# Fitting a nanobody to a Nocardioides response regulator

A phenylalanine sits on a helix of our target, a response regulator from Nocardioides, with aspartates on one side and a histidine and an arginine on the other. That helix and a nearby loop form the site for a designed nanobody. All structures and binding effects here come from computation, not experiment.

Target sequence: MCVRSLVADDEPDIRDFIGHVLARAGHDVTTAGDGAEVLERASEDHFDLVVVDHHMPRMTGLAVADELSRASPDTKVLVMSGDLDVGREHPHFLPKPFNRGEFMAAVDSLLGLTG

Starting nanobody: DVQLVESGGGLVQPGGSLRLSCAASGFLDEDYIMSWFRQAPGKEREFIGAINYDGSLTYYAVSEKGRFTISRDNSKNTLYLQMNSLRPEDTAVYYCAASRYYTGIRVAAYYDYWGQGTLVTVSS

Structure prediction before any mutation:
């Protein structure tokens, strides 16, 4: 079964990189440009993983994570930010900057896929 | 430590072509994004383009008009810049740069490793 993933970051370069890394890992990847689009897509389809930047237009990543915890409780949410205070507000947090290995380690740990 | 060595610079006539190379050695983690920048006299370093760790994604400066092509050969740990239709305005020192972090791909300050540069002069 393929992991269905939704990636949101308002910086296209980062969004493209993250989507590529997940696709190479076998995920079925959908992208979104902001938090409102994340919630819209998640209302239309189920995702196993949402990877979301905190600082986005219209909605923060924490606000997205909070809404998904109610609307789609089986969805795992990873929040990314350069602001470490964000990490105190959500248990699954990846600080920026990160490299490919750090990103995949965080994703795999969240999904319970690593030994 | 990562070491970057550019080569291939020189004097070329307007309309000519040049291929720059950047050999990377030392720490061999394939996670690096690699990029080219250039610096004309009296100007700040200008982003040209970047290529991700496996070569599948390329990023070019917004003003880039398809005259330059970035590629990499990971079996040789080498980055390339193919420059075509060269103009006198392309005269600059060309730098290879690398970072393990994908934040700020287009910003020189986010790159940790730099070559010493190779001079390209486009002149009649």

Numbering runs sequentially along each chain, not by an antibody scheme. The target helix carries Asp13, Asp16, Phe17, His20, Val21 and Arg24, while the target loop runs from Lys96 to Asn99 and leads into Arg100. Every swap is in the binder's loops, CDR1 to CDR3, and each mutant is compared with the baseline, the best design so far.

## CDR3 and its neighbors

Q: What happens with Asp31 to Glu, Tyr101 to His and Thr103 to Ala?

A: Predicted affinity falls. In the baseline, Asp31 forms a salt bridge with target Arg100, Tyr101 lies against target Pro97 and Phe98, and Thr103 touches the same proline. The mutant cannot be placed reliably, so thinner packing on the loop is only a possible cause.

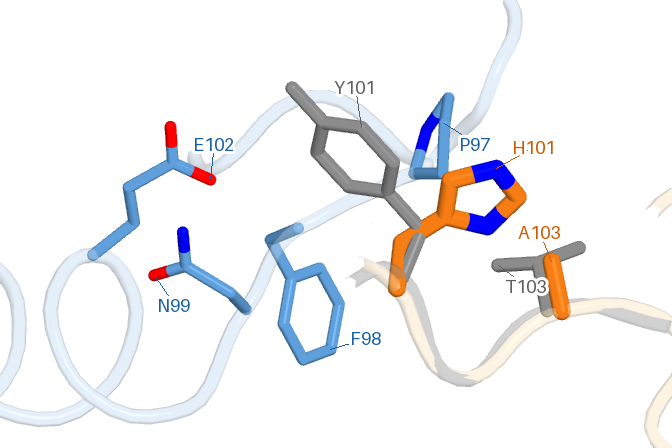
Tyr101 to His and Thr103 to Ala near target Pro97 and Phe98, with old side chains gray, new ones orange and target residues blue. In every panel, a dashed line is a polar contact in that particular model; the text counts only contacts that most of the models share.

Q: How about Tyr101 to Asp with Tyr102 to Phe?

A: The pair is computed to be unfavorable, with no dependable bound structure. Phe keeps the ring that Tyr102 rests on target Phe17, whereas Asp brings a charge to the nonpolar target Pro97 and Phe98. That makes Asp the likelier culprit, though neither swap is tested alone.

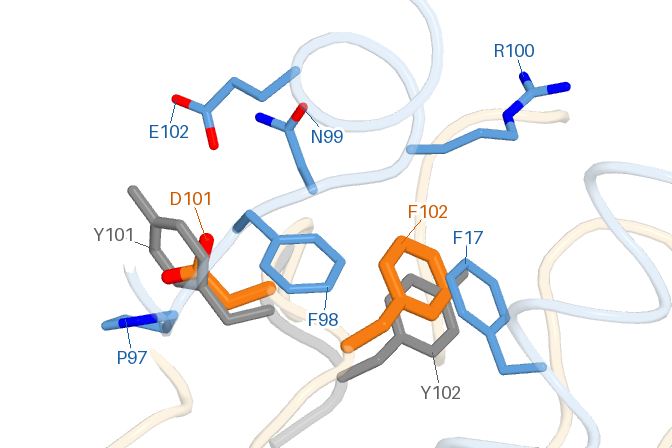
Tyr101 to Asp and Tyr102 to Phe beside target Phe17, Pro97 and Phe98.

Q: What comes of Ser56 to Thr, Leu57 to Phe and Tyr101 to Asn?

A: Predicted affinity decreases sharply. Originally, Ser56 hydrogen-bonds to target His20, and Leu57 leans on target Asp16 and His20. Larger side chains may crowd the helix while Asn covers less of the loop, but the new contacts are uncertain.

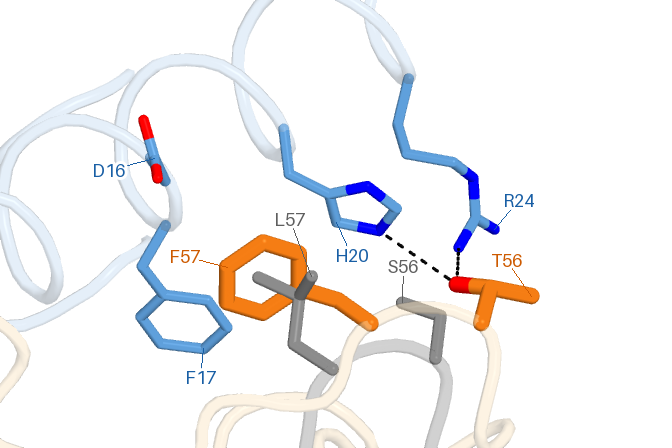
Ser56 to Thr and Leu57 to Phe by target Asp16, Phe17 and His20.

Q: What does Tyr102 to Leu do?

A: Predicted affinity rises, and this becomes the baseline. Where Tyr meets target Phe17, Leu settles against target Val21, Phe98, Asn99 and Arg100, and its backbone hydrogen-bonds to that of Phe98. Binder Ile33, Asn52 and Leu57 gain contact with Phe17 as binder Tyr53 loses it. The smaller, branched side chain seems to let CDR3 sit closer to the loop.

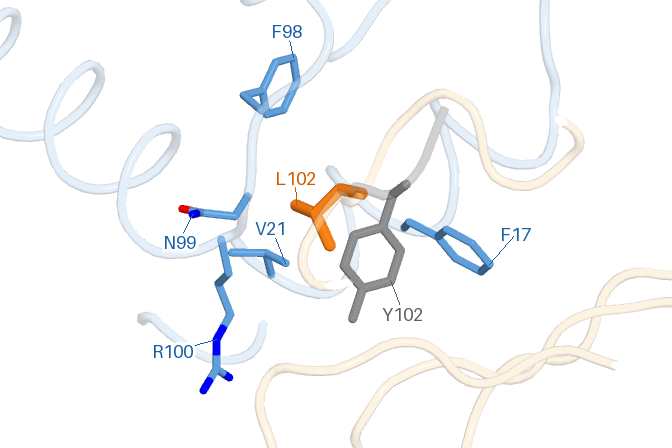
Tyr102 to Leu among target Phe17, Val21, Phe98 and Arg100.

Q: How do Asp31 to Ile and Gly104 to Tyr fare?

A: Predicted affinity increases, and both swaps carry forward. Position 31 gives up its salt bridge and only grazes target Arg100, but Tyr104 lies against target Lys96 and Pro97, where Gly has no lasting contact. Binder Asp29 adds a backbone hydrogen bond with target Arg100, and binder Tyr32 reaches target Phe17 and Val21, while binder Asn52 eases off Phe17. The added packing may outweigh the lost charge pair, though neither swap can take sole credit.

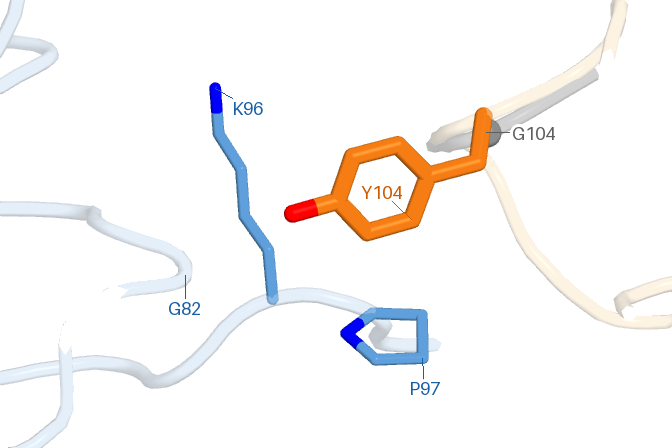
Gly104 to Tyr next to target Gly82, Lys96 and Pro97.

Q: And Ile105 to Leu?

A: This swap is computed to be strongly unfavorable. Ile105 touches target Asp13 and Phe17, and its isomer yields no trustworthy complex. With size and greasiness nearly unchanged, the position of the side chain's branch probably matters.

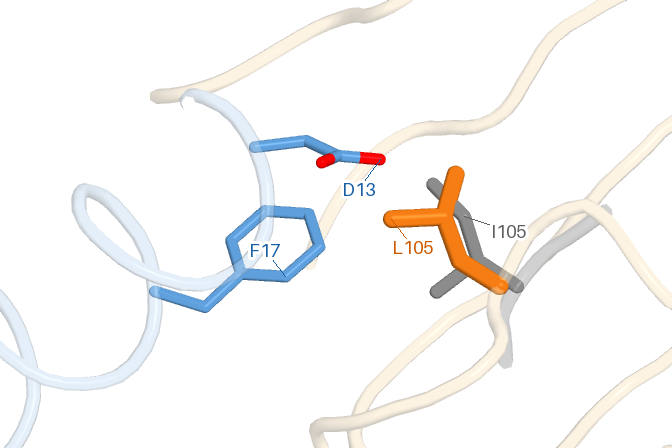
Ile105 to Leu beside target Asp13 and Phe17.

Q: What follows from Tyr101 to Ser?

A: Predicted affinity falls steeply. The baseline ring spans target Pro97, Phe98 and Asn99. The mutant's placement is unresolved, but small, polar Ser plausibly leaves that stretch uncovered.

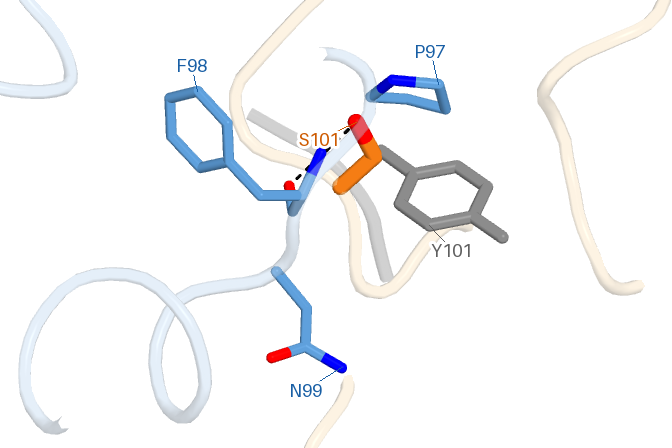
Tyr101 to Ser by target Pro97, Phe98 and Asn99.

Q: What about Tyr53 to Gln, Tyr101 to Leu and Leu102 to Tyr?

A: Together they are computed to be very unfavorable, and no clear binding arrangement emerges. The swaps remove the rings that meet target His20 and the target loop. They also undo the favorable swap at binder position 102, which could explain the loss without condemning the other two.

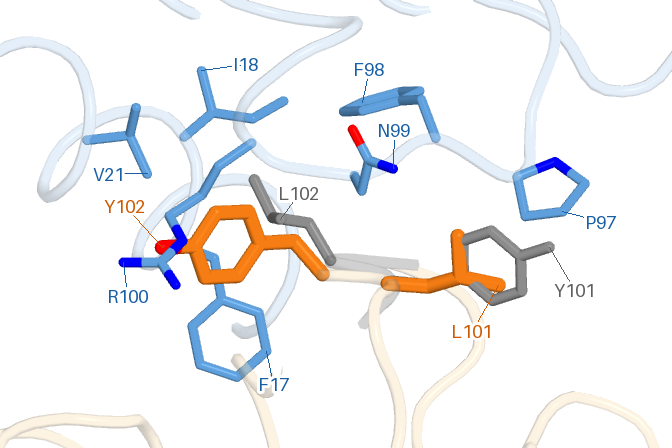
Tyr101 to Leu and Leu102 to Tyr, overlaid on the baseline pose, near target Phe17, Pro97 and Phe98.

## Along the target helix

Q: What is the effect of Asp54 to Gly with Tyr59 to Arg?

A: Predicted affinity decreases greatly. Arg59 keeps Tyr's packing and forms salt bridges with target Asp13 and Asp16. Gly54, however, loses Asp's hydrogen bond to target His20 and salt bridge to target Arg24, and binder Tyr53 and Leu57 slip from target His20 and Asp16, respectively. New charge pairs at one end of the helix apparently cannot repay a loosened hold at the other.

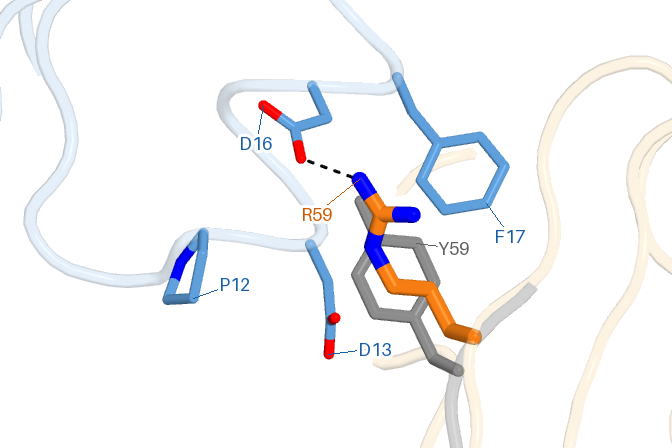
Tyr59 to Arg near target Asp13, Asp16 and Phe17.

Q: How does a mutant with Asn52 to Phe, Asp54 to Glu and Tyr59 to Met do?

A: There is a large fall in predicted affinity, and the binder's position is unclear. Asn52 only brushes target Phe17 and His20, but there may be no room for a ring. Glu lengthens the acid facing target Arg24, and Met lacks the hydroxyl of Tyr59, which hydrogen-bonds to target Asp16. Any of these could contribute.

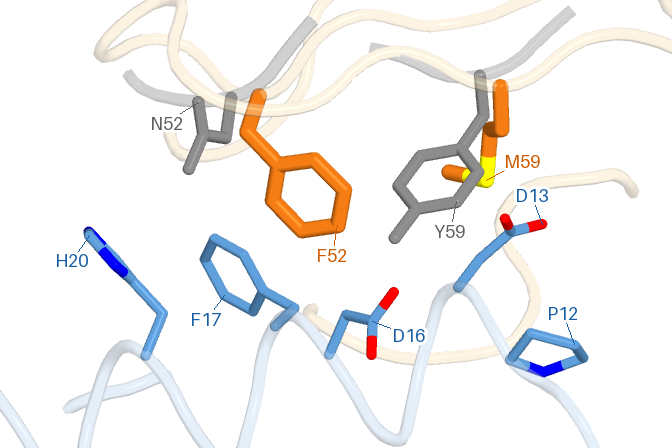
Asn52 to Phe and Tyr59 to Met alongside target Asp13, Asp16, Phe17 and His20.

## Between the helix and the loop

Q: What happens with Tyr32 to Leu?

A: Predicted affinity falls a long way. Tyr32 reaches across target Phe17, Val21 and Arg100. Leu may fit that space poorly, but without a reliable model the contacts cannot say why.

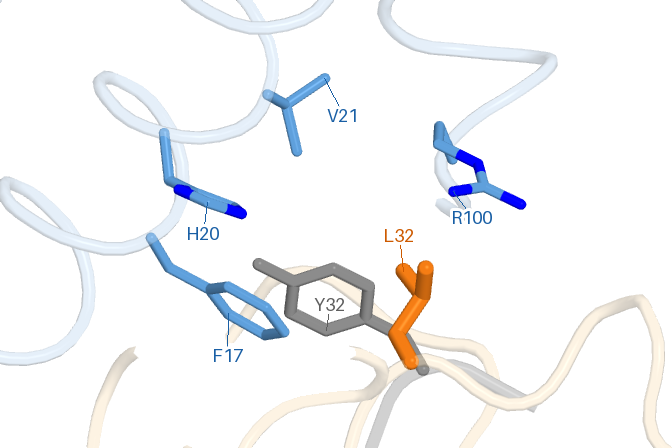
Tyr32 to Leu amid target Phe17, Val21 and Arg100.

Q: What comes of Tyr32 to Val, Arg100 to Glu and Tyr101 to Leu in the binder?

A: The trio is computed to be favorable and becomes the baseline. Val32 still touches target Phe17 and Arg100, and Leu101 covers the same loop residues as Tyr. Binder Glu100 only skims target Asn99, on which the old Arg rests, and target Arg100, though its negative charge may suit that neighbor. Binder Asn52 and Tyr53 regain target Phe17 and Leu102 regains target Val21, while Tyr59 lets go of target Asp16 and Phe17. The gain belongs to the combination.

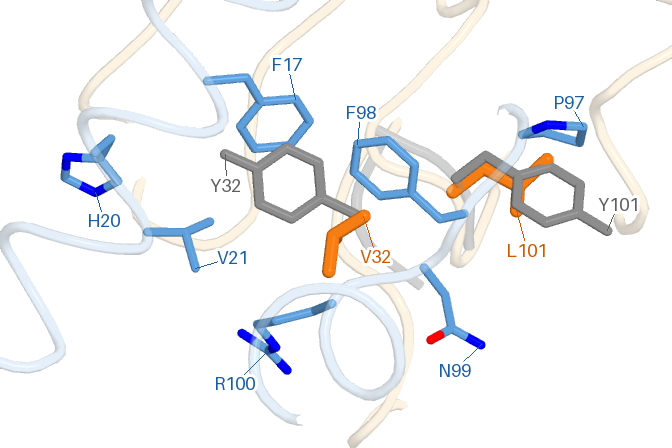
Tyr32 to Val and Tyr101 to Leu with target Phe17, Pro97, Phe98 and Arg100.

## The charged edges

Q: What does Arg106 to Ser do?

A: Predicted affinity decreases sharply. Arg's salt bridge to target Asp13 disappears, and Ser finds no stable partner. Binder Val32, Tyr53 and Leu102 also lose target Phe17, suggesting that this charge pair helps seat the center of the interface.

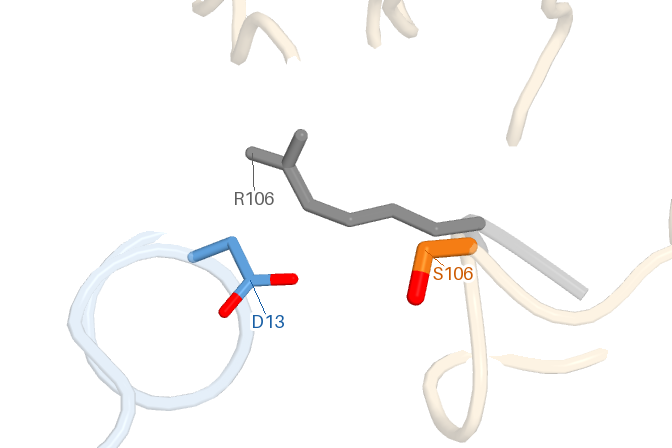
Arg106 to Ser opposite target Asp13.

Q: How about Val32 to Asn with Glu100 to Gly?

A: The pair is computed to be highly unfavorable. Asn32 hydrogen-bonds to target Arg100, which binder Tyr53 now touches too, but it gives up Val's contact with target Phe17. Gly100, like Glu, hardly meets the target. Lost nonpolar packing, lost charge or a floppier CDR3 could each be responsible.

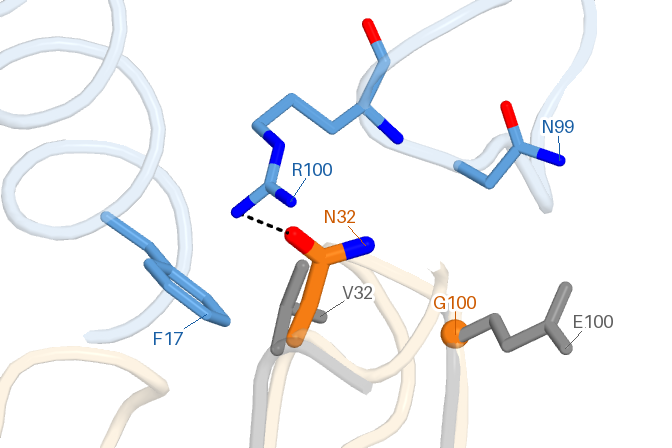
Val32 to Asn and Glu100 to Gly near target Phe17, Asn99 and Arg100.

Q: And Tyr59 to Thr?

A: Predicted affinity falls steeply. Both side chains touch target Asp13, so the local contact does not explain it. Binder Val32, Tyr53 and Leu102 come away from target Phe17, hinting that the ring supports the binder's overall seating.

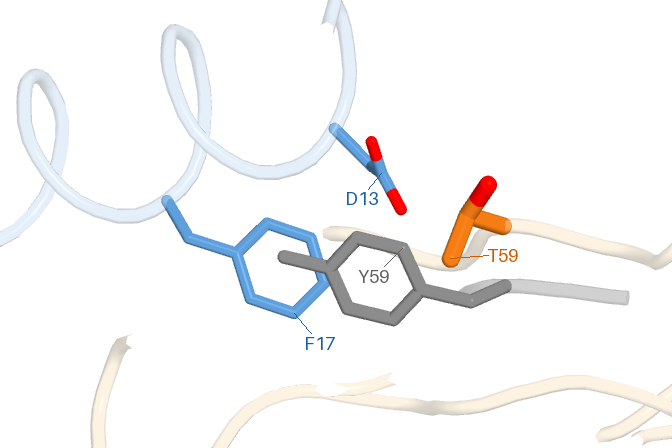
Tyr59 to Thr beside target Asp13 and Phe17.

## Around target Phe17

Q: What follows from Val32 to Tyr, Glu100 to Arg and Leu102 to Tyr?

A: Restoring these starting residues is computed to be strongly unfavorable, and the complex is left undefined. Baseline Leu102 nestles among target Phe17, Ile18, Val21, Phe98 and Phe103, a nonpolar pocket that Tyr may overfill. The other swaps put bulk back near target Phe17 and positive charge near target Arg100.

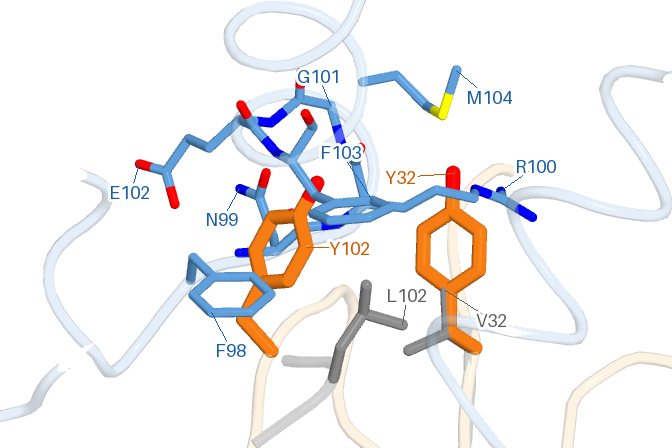
Val32 to Tyr and Leu102 to Tyr, overlaid on the baseline pose, with target Phe98, Arg100 and Phe103.

Q: What is the effect of Leu57 to Ser?

A: Predicted affinity decreases greatly. Leu57 lies across target Asp16, Phe17 and His20. Ser is probably too short and polar to cover that face, although the mutant gives no firm structure to check.

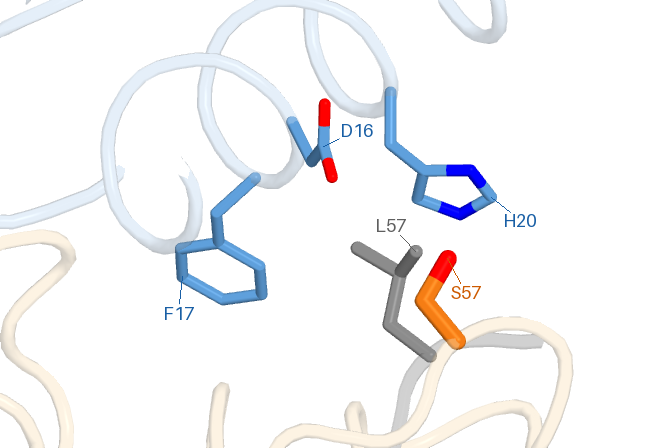
Leu57 to Ser by target Asp16, Phe17 and His20.

Q: How do Asp54 to Ser, Leu102 to Tyr and Arg106 to Asn fare?

A: The result is a large decrease in predicted affinity, with no settled binding mode. The mutant removes the charges that pair with target Arg24 and Asp13 and enlarges the pocket residue. Single swaps at binder positions 102 and 106 suggest that both contribute.

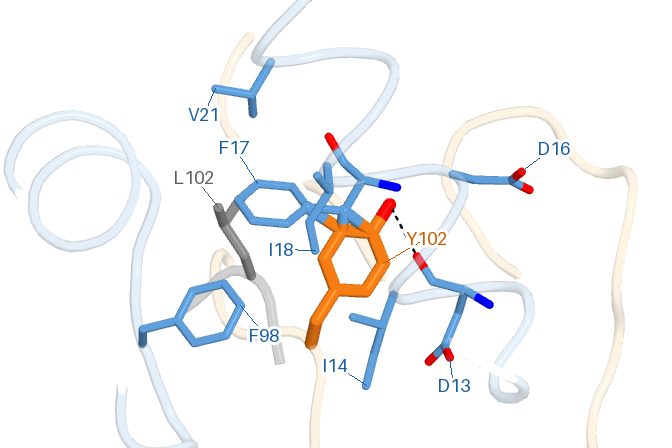
Leu102 to Tyr with target Phe17, Ile18, Val21 and Phe98.

Q: What about Tyr53 to Glu, Tyr59 to Asn and Leu102 to Val?

A: Predicted affinity falls sharply. Glu53 trades packing against target Phe17 and His20 for salt bridges with target Arg24 and Arg100, and Asn59 touches target Phe17 as well as Asp13. Val102 keeps the backbone hydrogen bond but no longer reaches target Phe17, Ile18, Val21 or Phe103, and binder Val32 and Thr103 also lose packing. The new salt bridges seem a poor exchange for those nonpolar contacts.

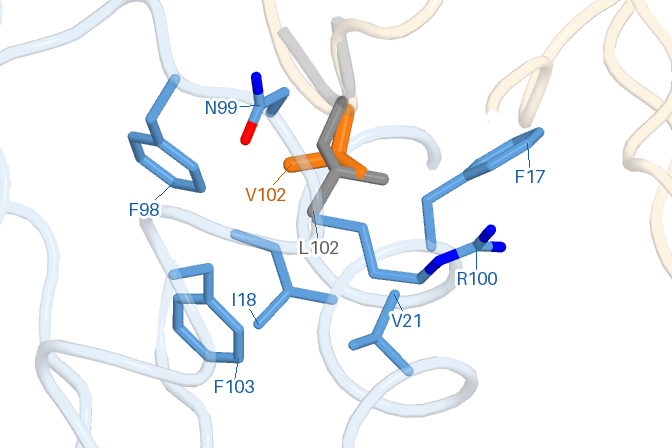
Leu102 to Val among target Phe17, Ile18, Val21, Phe98 and Phe103.

## The whole interface

The best design carries Asp31 to Ile, Tyr32 to Val, Arg100 to Glu, Tyr101 to Leu, Tyr102 to Leu and Gly104 to Tyr. Its predicted affinity is far above that of the start, and its interface is modelled with confidence.

Final nanobody: DVQLVESGGGLVQPGGSLRLSCAASGFLDEIVIMSWFRQAPGKEREFIGAINYDGSLTYYAVSEKGRFTISRDNSKNTLYLQMNSLRPEDTAVYYCAASELLTYIRVAAYYDYWGQGTLVTVSS

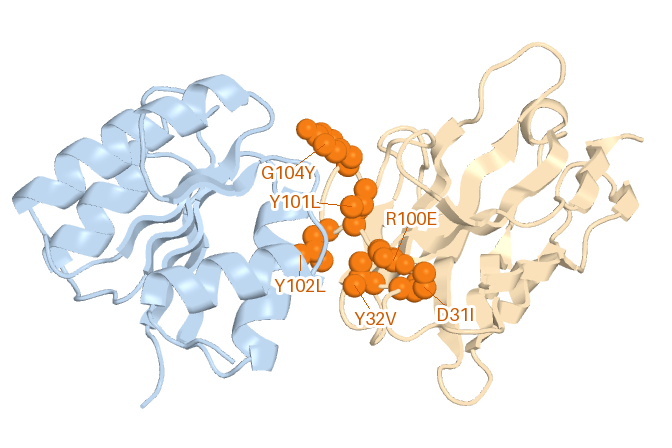
The final complex, with the target pale blue, the binder pale orange and side chains that differ from the start as orange spheres.

The predictions favor a nonpolar center held between charged edges. Leu at binder position 102 fills the pocket beside target Phe17 and pairs its backbone with target Phe98, while binder Leu57 and Ile105 cover the helix. Against the target loop, the favored designs have a sizable, largely nonpolar residue at 101, either Tyr or Leu, along with Thr103 and Tyr104. At the edges, they keep binder Arg106 and Tyr59 on target Asp13, and binder Asp54 facing target His20 and Arg24. Binder Val32 and Glu100 are supported only together with Leu101, and Ile31 and Tyr104 only as a pair.

The predictions argue against Tyr at binder position 102, small polar residues at 57, 59, 101 or 106, and salt bridges bought at the cost of existing packing. Nonpolar character alone is not enough either: Leu is computed to be favorable at 102 but strongly unfavorable at 32 and 105, so each side chain's shape appears to matter as much as its chemistry.